A binder for this site had to suit two kinds of surface at once: an extended strand, with backbone groups available for hydrogen bonding, and neighbouring helices, where hydrophobic side chains lay among acidic and basic ones. The chemical problem was to cover the nonpolar parts without burying a polar group that had no partner. The target was a type II toxin-antitoxin system RelE/ParE family toxin from Brevundimonas, and the binder was a nanobody, numbered here sequentially along its chain. None of these binders was made or assayed; all structures and effects on binding were computed.

Target sequence: MNIEFAQRALQDMRAQTDFIAGDKPGAALMVASRIESSIRNLSEFPNLGRAGSRAGTRELRVPKTPFIVVYRIAKSKVVILRIRHAAQNWR

Starting nanobody: QVQLQESGGGLVMTGGSLRLSCAVSGRNIDAYIIAWFRQAPGKEREFVSGMDLKLGWTYSADSVKDRFTISRDKTKNTVYLQMNSLKPEDTAVYYCAALPSSQWPSVPDPSAADYWGQGTQVTVSS

Computed backbone of the complex, before any changes:
């Protein structure tokens, strides 16, 4: 399935990796790579995530990171909605 | 070097559809993000939709995300913008541009583009 990023998910990705890179650049690259690998898995296995807190969404934990990919499944694509920190409330 | 040529613009009624094409030629084109920008009279160029050609991942501006779809035909090296449910405010010159893949995950910015097409006019009448 094709992968599409909502504009806010792109902003989330940048903001979180930039925050880590300001302190620990090597960790930022590793986190970005793990997020990308998890998202790639959704193109083959779109139902890997669990039912999300919002109706119609799913959530996939990114291994060895505190991040969660929030997404939905559309007809021919997976739409990445948010990339949030597991300990944070988000809107 | 990369060359881009847009086509498919024209006049269409509100609620109608158009499909724009961006023919991409040159070396190492998979190292680029291909993005559509648009510029209405008196306004700055704004991002519409883009695709990382290596990953095949896409993203669109919120104003068009439910109406516009970007896709690629690898056999023709062409990137398409399918525009549905067109509105008068979509009237603009549409440009395709090639940006370095290192711009990911930034929202594509016109100032970061290495190459531009010449543009194709889209006019949506009421």
């Amino acid at each position: 399935m094709n992968i599409e990023f909502a504009q806010r998910a792109l902003q989330d990705m940048r903001a979180q990796t930039d925050f880590i890179a300001g302190d620990k650049p090597g960790a930022a690259l590793m986190v970005a790579s793990r997020i990308e690998s998890s998202i790639r898995n959704l193109s083959e296995f779109p139902n890997l995530g669990r039912a999300g807190s919002r109706a119609g969404t799913r959530e996939l934990r990114v291994p060895k990171t505190p991040f969660i990919v929030v997404y939905r499944i559309a007809k021919s694509k997976v739409v990445i909605l948010r990339i949030r920190h597991a300990a944070q409330n988000w809107r | 070097q990369v060359q881009l040529q847009e086509s498919g613009g024209g006049l269409v009624m509100t609620g109608g559809s158009l499909r724009l094409s961006c023919a991409v030629s040159g070396r190492n084109i998979d190292a680029y993000i291909i993005a559509w920008f648009r510029q209405a009279p008196g306004k700055e160029r704004e991002f519409v939709s883009g695709m990382d050609l290596k990953l095949g991942w896409t993203y669109s501006a919120d104003s068009v995300k439910d109406r516009f779809t970007i896709s690629r035909d690898k056999t023709k090296n062409t990137v398409y913008l399918q525009m549905n449910s067109l509105k008068p405010e979509d009237t603009a010159v549409y440009y395709c541009a090639a940006l370095p893949s290192s711009q990911w995950p930034s929202v594509p910015d016109p100032s970061a583009a290495d190459y531009w097409g010449q543009g194709t006019q889209v006019t949506v009448s009421s």

In the starting model, the binder's CDR2 lay along the target's strand at I3 and F5, while its CDR3 met the helix carrying L10 and M13. Each mutant was built from the best design so far and compared with it. Mutations always refer to the binder.

## Mutant 1: W57V

W57, in CDR2, rested against the target's I3, F5, E36, I39 and R40. Replacing it with valine gave a much poorer predicted binder, and the mutation was dropped. No reliable complex could be modelled. Valine was probably too short to span strand and helix as the indole ring had.

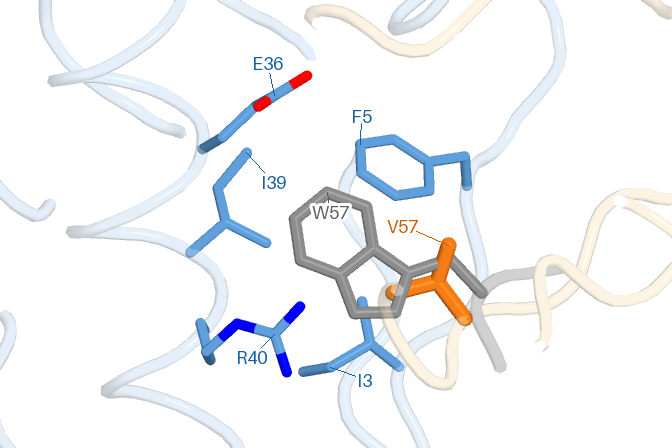
W57V beside the target's I3, F5, E36, I39 and R40, with the old side chain gray, the new one orange and target residues blue. Here and below, any dashes link polar atoms that lie close in one sampled model; the description keeps to bonds found in a majority of the models.

## Mutant 2: P105E/S106T

In CDR3, P105 lay against the target's M13, and S106 only grazed L10 and R14. The pair was predicted to impair binding severely and was discarded. The binder no longer had a dependable placement. Trading a rigid, nonpolar ring for a carboxylate beside methionine was a plausible cause, although the threonine could have contributed.

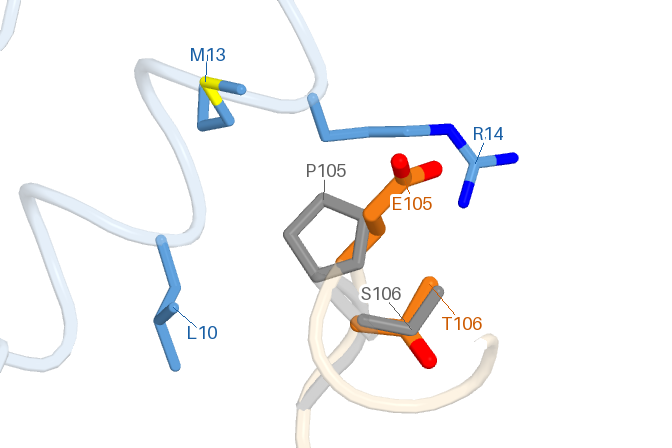
P105E/S106T with the target's L10, M13 and R14.

## Mutant 3: G56H/P105E

Here glutamate again replaced the proline next to the target's M13, and histidine replaced G56, a CDR2 residue that brushed I3. This mutant was far inferior by the score, so the starting design stayed. Its position on the target was also uncertain. Suspicion fell on P105E, shared with the previous mutant, but it was never tried alone.

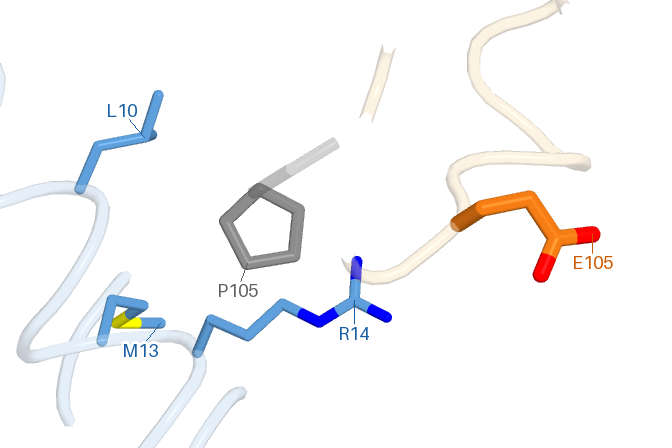
P105E laid onto the earlier design's pose, near the target's L10, M13 and R14.

## Mutant 4: K54R/Y59F

Both mutations fell in CDR2, where K54 had no lasting contact with the target and Y59 leaned on the target's F5 and L10. Together they were predicted to improve binding, and this became the best design so far.

R54 formed a salt bridge with the target's E36, though it also approached the like charge of R40. F59 kept the contacts of the tyrosine. The gain could have come from arginine reaching the acid, from removing a hydroxyl near a hydrophobic patch, or from both.

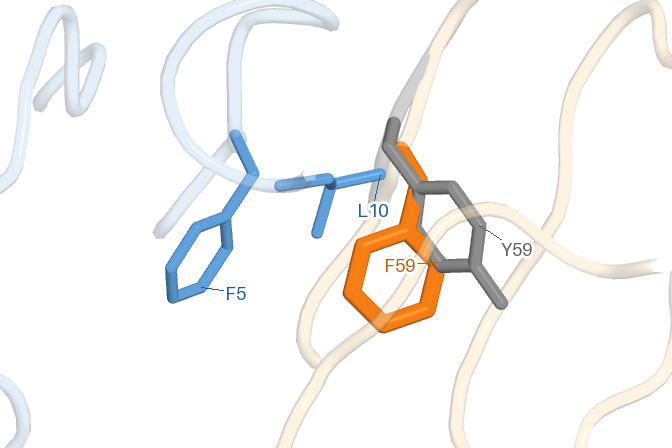
Y59F against the target's F5 and L10.

## Mutant 5: T58G

The backbone of T58 was hydrogen-bonded to that of the target's I3 and F5, and its side chain also bonded to the I3 backbone. Glycine here was expected to hurt badly and was not kept. The model gave no trustworthy binding arrangement. Glycine has the same backbone donor and acceptor, but its flexibility probably undermined the extended shape needed for strand pairing.

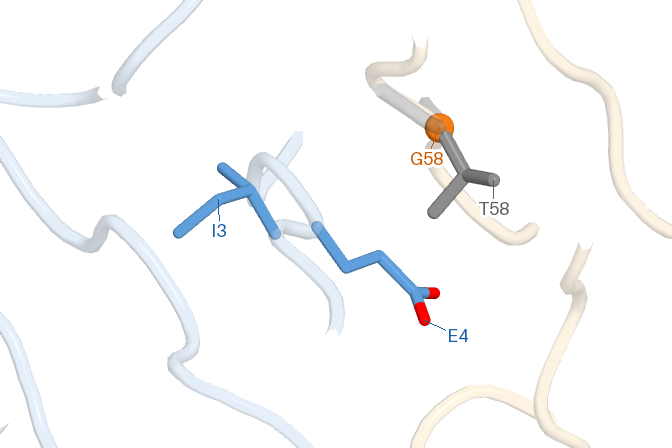
T58G alongside the target's I3 and E4.

## Mutant 6: W104N

In the model of the best design so far, W104 of CDR3 had shifted from its starting place by the target's F5 and L10. It now touched M13, T17, V31, A32 and I35 and hydrogen-bonded to T17. The asparagine mutant was predicted to bind far more weakly and was set aside. It could not be placed with confidence, presumably because a small amide could not replace a broad ring among these mostly nonpolar residues.

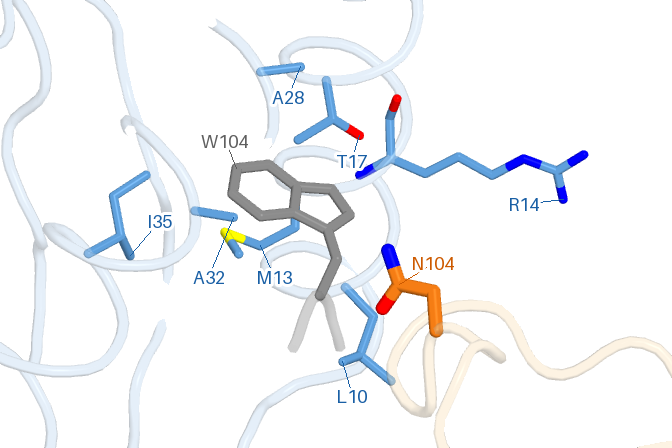
W104N laid onto the earlier design's pose, among target residues including M13, T17, A32 and I35.

## Mutant 7: W57Y

Tyrosine offered a smaller aromatic ring in place of the tryptophan that covered the target's I3, F5, E36, I39 and R40. The result was a poorer predicted binder, and W57 stayed.

Y57 still met I3, F5 and E36 and hydrogen-bonded to E36 and R40, but it no longer reached I39. The binder's S60 gained backbone bonds to the target's F5 and Q7, and its D66 paired with R72. Meanwhile R54 moved away from E36 and R40, and T58 lost its side-chain bond to I3. The new polar contacts apparently did not repay these losses and the reduced nonpolar cover.

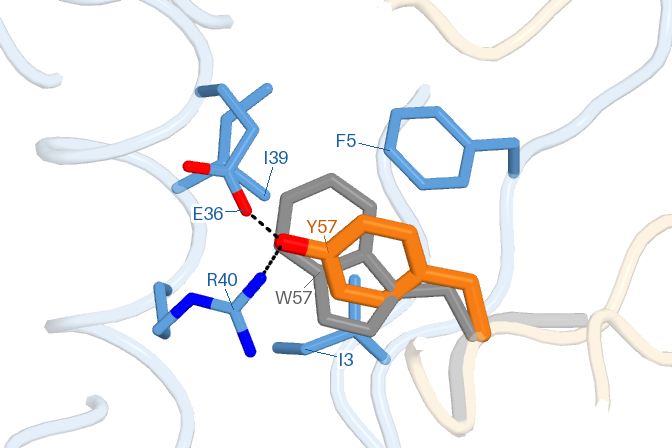
W57Y with the target's I3, F5, E36, I39 and R40.

## Mutant 8: V107T

V107, in CDR3, sat against the target's L10. Threonine, similar in shape but carrying a hydroxyl, left predicted binding about the same and was not adopted. T107 made only glancing contact with L10, which suggested that a compact side chain could loosen this contact at little cost.

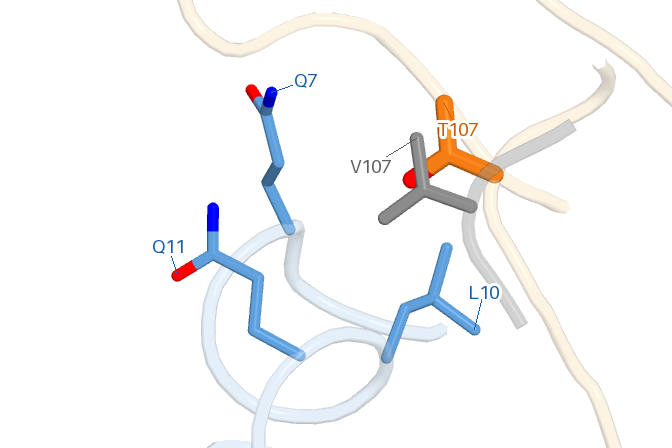
V107T near the target's Q7, L10 and Q11.

## Mutant 9: R54L

R54 was salt-bridged to the target's E36 and lay close to R40. Leucine was predicted to impair binding greatly, so arginine remained. No convincing complex emerged. The lost salt bridge was unlikely to be the whole reason, since the original lysine had managed without one; a hydrophobic side chain may simply have suited this charged area badly.

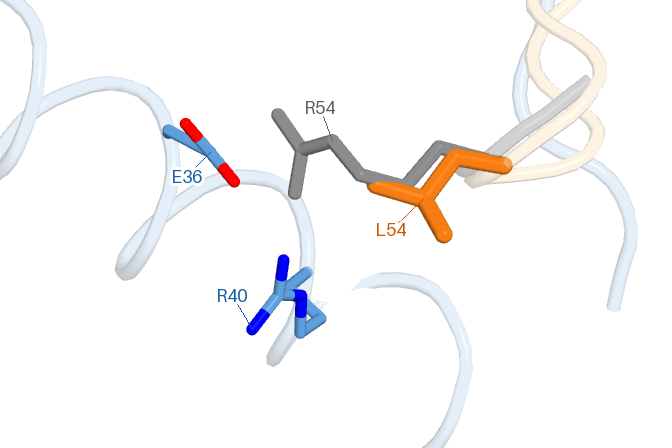
R54L laid onto the earlier design's pose, by the target's E36 and R40.

## Mutant 10: V107R

This time the valine against the target's L10 became arginine. By the score the mutant was greatly inferior, and it was rejected. R107 left L10 and only skimmed Q7 and Q11. Because threonine had been tolerated, the likely trouble was arginine's length or its charge, on a helix that already carried the target's R14.

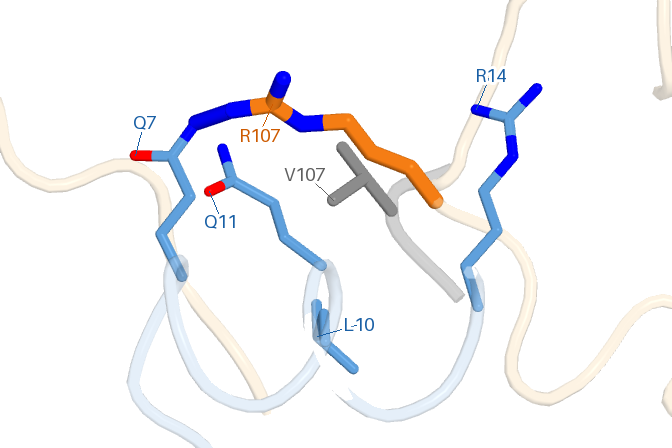
V107R with the target's Q7, L10, Q11 and R14.

## Mutant 11: L55N

L55, in CDR2, made only slight contact with the target's E36 and R40. With asparagine there, the nanobody was predicted to bind more tightly, and the mutation was carried forward.

N55 touched those residues just as lightly. The new contacts arose elsewhere: the binder's S60 made backbone hydrogen bonds with the target's F5 and Q7, and its D66 formed a salt bridge with R72. Asparagine may have suited the charged surroundings or the loop's turn better than leucine. The added contacts could not fully explain the gain, as they had also appeared with W57Y.

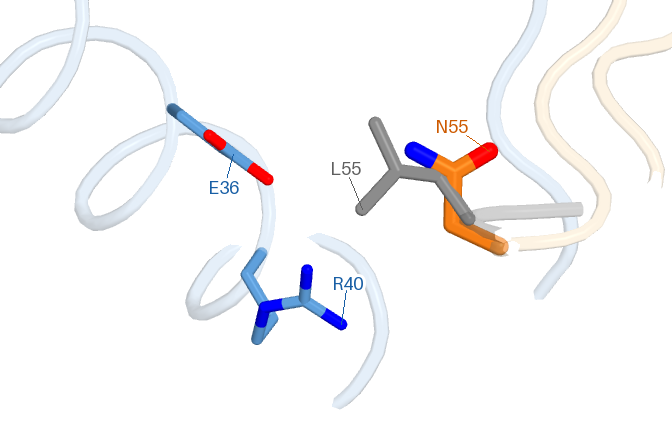
L55N beside the target's E36 and R40.

## Mutant 12: N55S/W57F

N55 lay at the fringe of the target's E36 and R40, while W57 spanned I3, F5, E36, I39 and R40. Changing both produced a much poorer predicted binder, and neither mutation was retained.

F57 reached the same residues as tryptophan, and S55 made a hydrogen bond to R40 involving the backbone. However, the binder's S60 lost its pairing with F5 and Q7, and W104 came off M13. A smaller ring may have seated the binder differently, in keeping with the other replacements of W57, but the serine's share could not be separated.

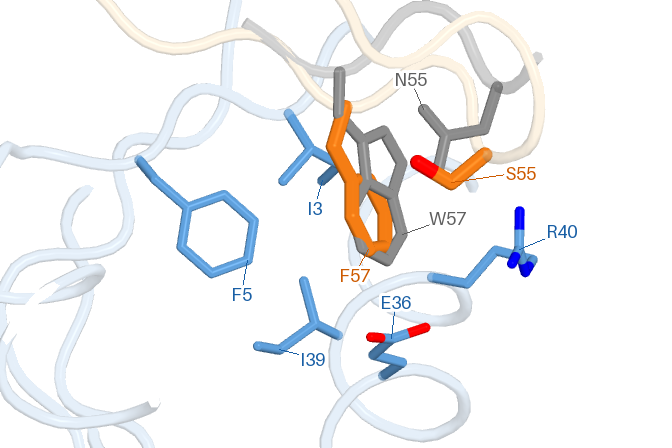
N55S/W57F with the target's I3, F5, E36, I39 and R40.

## Mutant 13: P108D

P108, in CDR3, made no consistent contact with the target. Aspartate at this position was predicted to improve binding greatly, and the mutant became the best design so far.

D108 formed a salt bridge with the target's R14, hydrogen-bonded to Q7, and nestled against Q7 and L10. The binder's W104 gained a hydrogen bond to E36 and P105 a backbone bond to R14, while the salt bridge between D66 and the target's R72 disappeared. A short acid probably complemented the amide and positive charge on this helix, and removing proline may have let the loop settle closer.

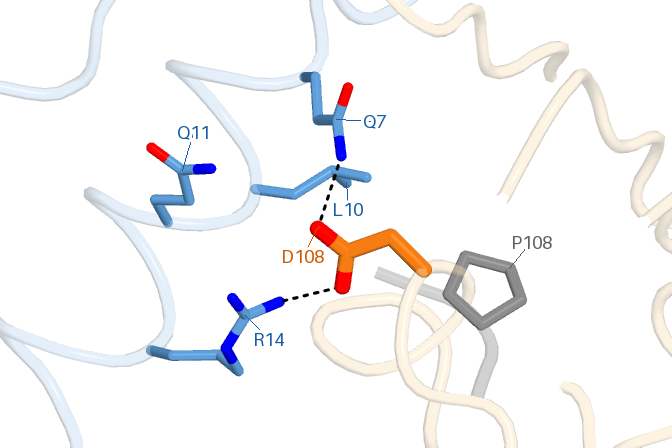
P108D with the target's Q7, L10, Q11 and R14.

## Mutant 14: S106Y

S106 only brushed the target's R14. Tyrosine was expected neither to help nor to hurt appreciably, and serine stayed. Y106 lay along R14 and hydrogen-bonded to D18, and the binder's P105 also closed on R14, but S60 lost its backbone bond to Q7. Gains at one edge of the interface may have been offset at another.

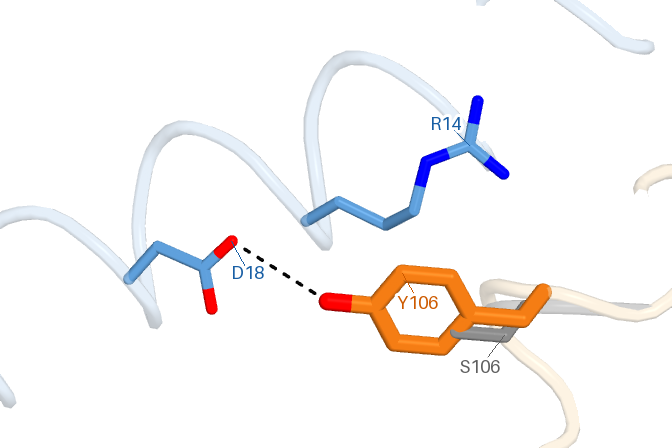
S106Y next to the target's R14 and D18.

## Mutant 15: T58I

By this stage T58 held the target's I3 and F5 through backbone hydrogen bonds alone. The isoleucine mutant was about equal by the score and was not taken up. I58 preserved that pairing and added contact with E4, although the bond from the binder's S60 to Q7 was lost. Set beside T58G, this suggested that a β-branched, strand-favoring residue mattered more than the hydroxyl.

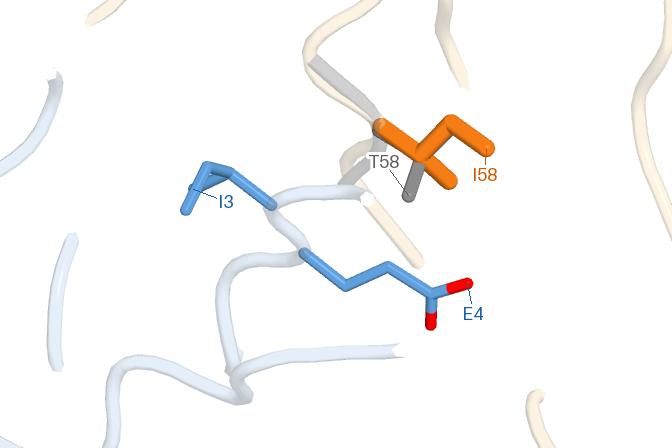
T58I alongside the target's I3 and E4.

## Mutant 16: W104V

W104 now lay among the target's F5, L10, M13 and E36, with a hydrogen bond to E36. Valine was predicted to weaken binding and was passed over. V104 scarcely reached L10, and the binder's D108 slipped off that residue too. R54 regained a salt bridge to E36, which had lapsed, and P105 met R14, but these evidently did not compensate. A hydrophobic side chain seemed to need bulk here as well.

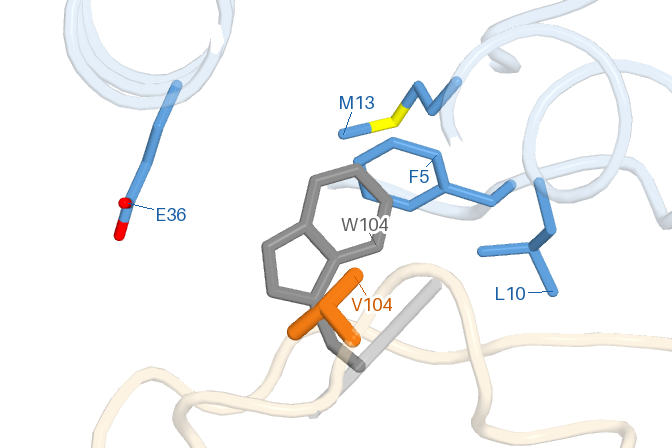
W104V with the target's F5, L10, M13 and E36.

## Mutant 17: W104R/S106Y

Arginine replaced the tryptophan that touched the target's F5, L10, M13 and E36, and tyrosine replaced the serine at the edge of R14. The combination was expected to hurt, and it was not kept.

R104 formed a salt bridge with E36 but gave up the nonpolar contacts, and the binder's D108 left L10. Y106 again met R14 and D18, with P105 against R14. Since S106Y alone had been neutral, W104R was the likely cause: an ion pair did not appear to replace the buried ring.

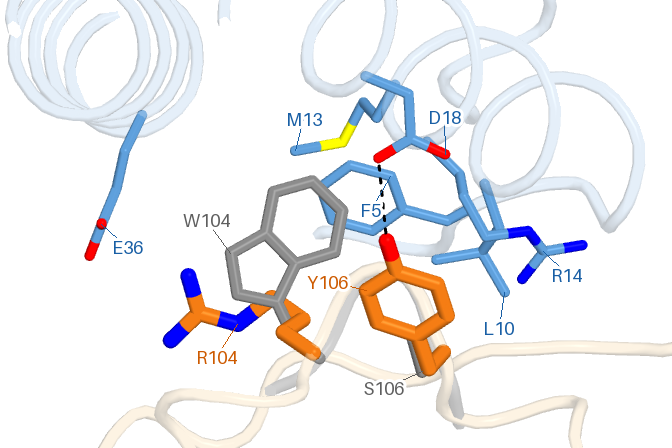
W104R/S106Y with the target's F5, L10, M13, R14, D18 and E36.

## Mutant 18: P105D/V107P

P105 touched the target's M13 and made a backbone hydrogen bond to R14, while V107 rested on L10. This mutant was predicted to bind much more weakly and was discarded.

D105 and P107 still met M13 and L10, respectively, but the bond to R14 was gone, and the binder's W104 and D108 both lost contact with L10. Moving the proline may have reshaped CDR3, or the acid may have been unwelcome beside M13. The two effects could not be told apart.

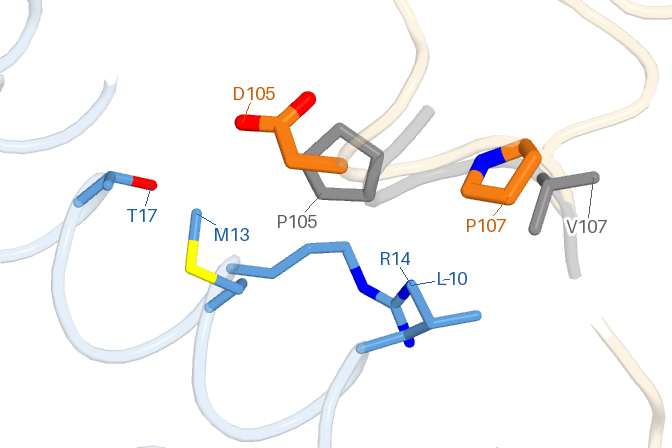
P105D/V107P near the target's L10, M13, R14 and T17.

## Mutant 19: G56F

G56 made only marginal contact with the target's I3. Phenylalanine left predicted binding essentially unchanged, so glycine remained. F56 hardly touched I3 either, and its ring probably pointed away from the target. This tolerance of bulk further suggested that P105E had been the trouble in G56H/P105E.

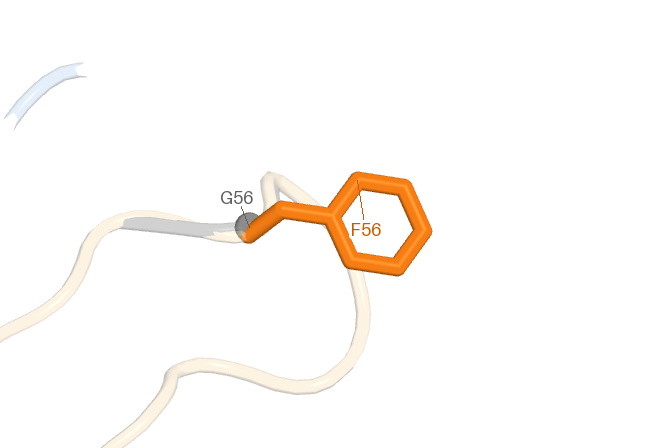
G56F, with no target residue close enough to be drawn.

## What the predictions favored

The best design overall was mutant 13, carrying K54R/L55N/Y59F/P108D. It was a far better predicted binder than the starting nanobody, and its interface was modelled with confidence.

Final nanobody: QVQLQESGGGLVMTGGSLRLSCAVSGRNIDAYIIAWFRQAPGKEREFVSGMDLRNGWTFSADSVKDRFTISRDKTKNTVYLQMNSLKPEDTAVYYCAALPSSQWPSVDDPSAADYWGQGTQVTVSS

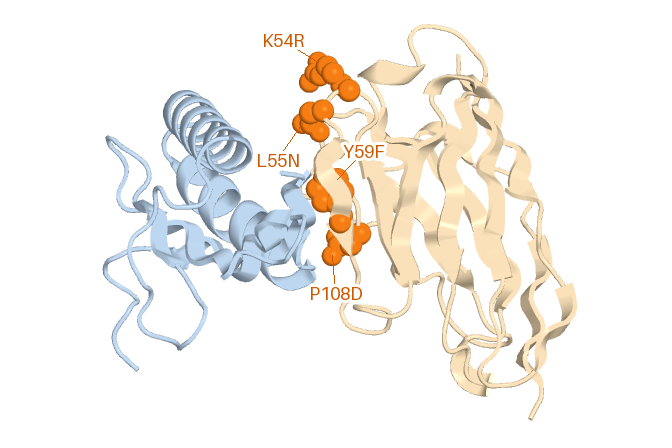
The whole final complex, with the target pale blue, the binder pale orange and the side chains that differ from the start as orange spheres.

Along the target's strand, the predictions favored backbone pairing from binder positions 58 and 60 to I3, F5 and Q7, with a β-branched residue at 58. They favored tryptophan at 57, bridging I3 and F5 to the helix at I39, and tryptophan at 104, covering F5, L10 and M13 while bonding to E36. An aromatic ring at 59, proline at 105 and a compact residue at 107 completed this nonpolar core.

Around the core, the predictions favored polar side chains: above all aspartate at 108, facing the target's Q7 and R14, and also arginine at 54 and asparagine at 55, both preferred to leucine near E36 and R40. Extra bulk at 56 or 106 brought no predicted gain. The changes to avoid were replacing either tryptophan, glycine at 58, leucine at 54, arginine at 107 and probably an acid at 105, although that was only tried alongside other mutations.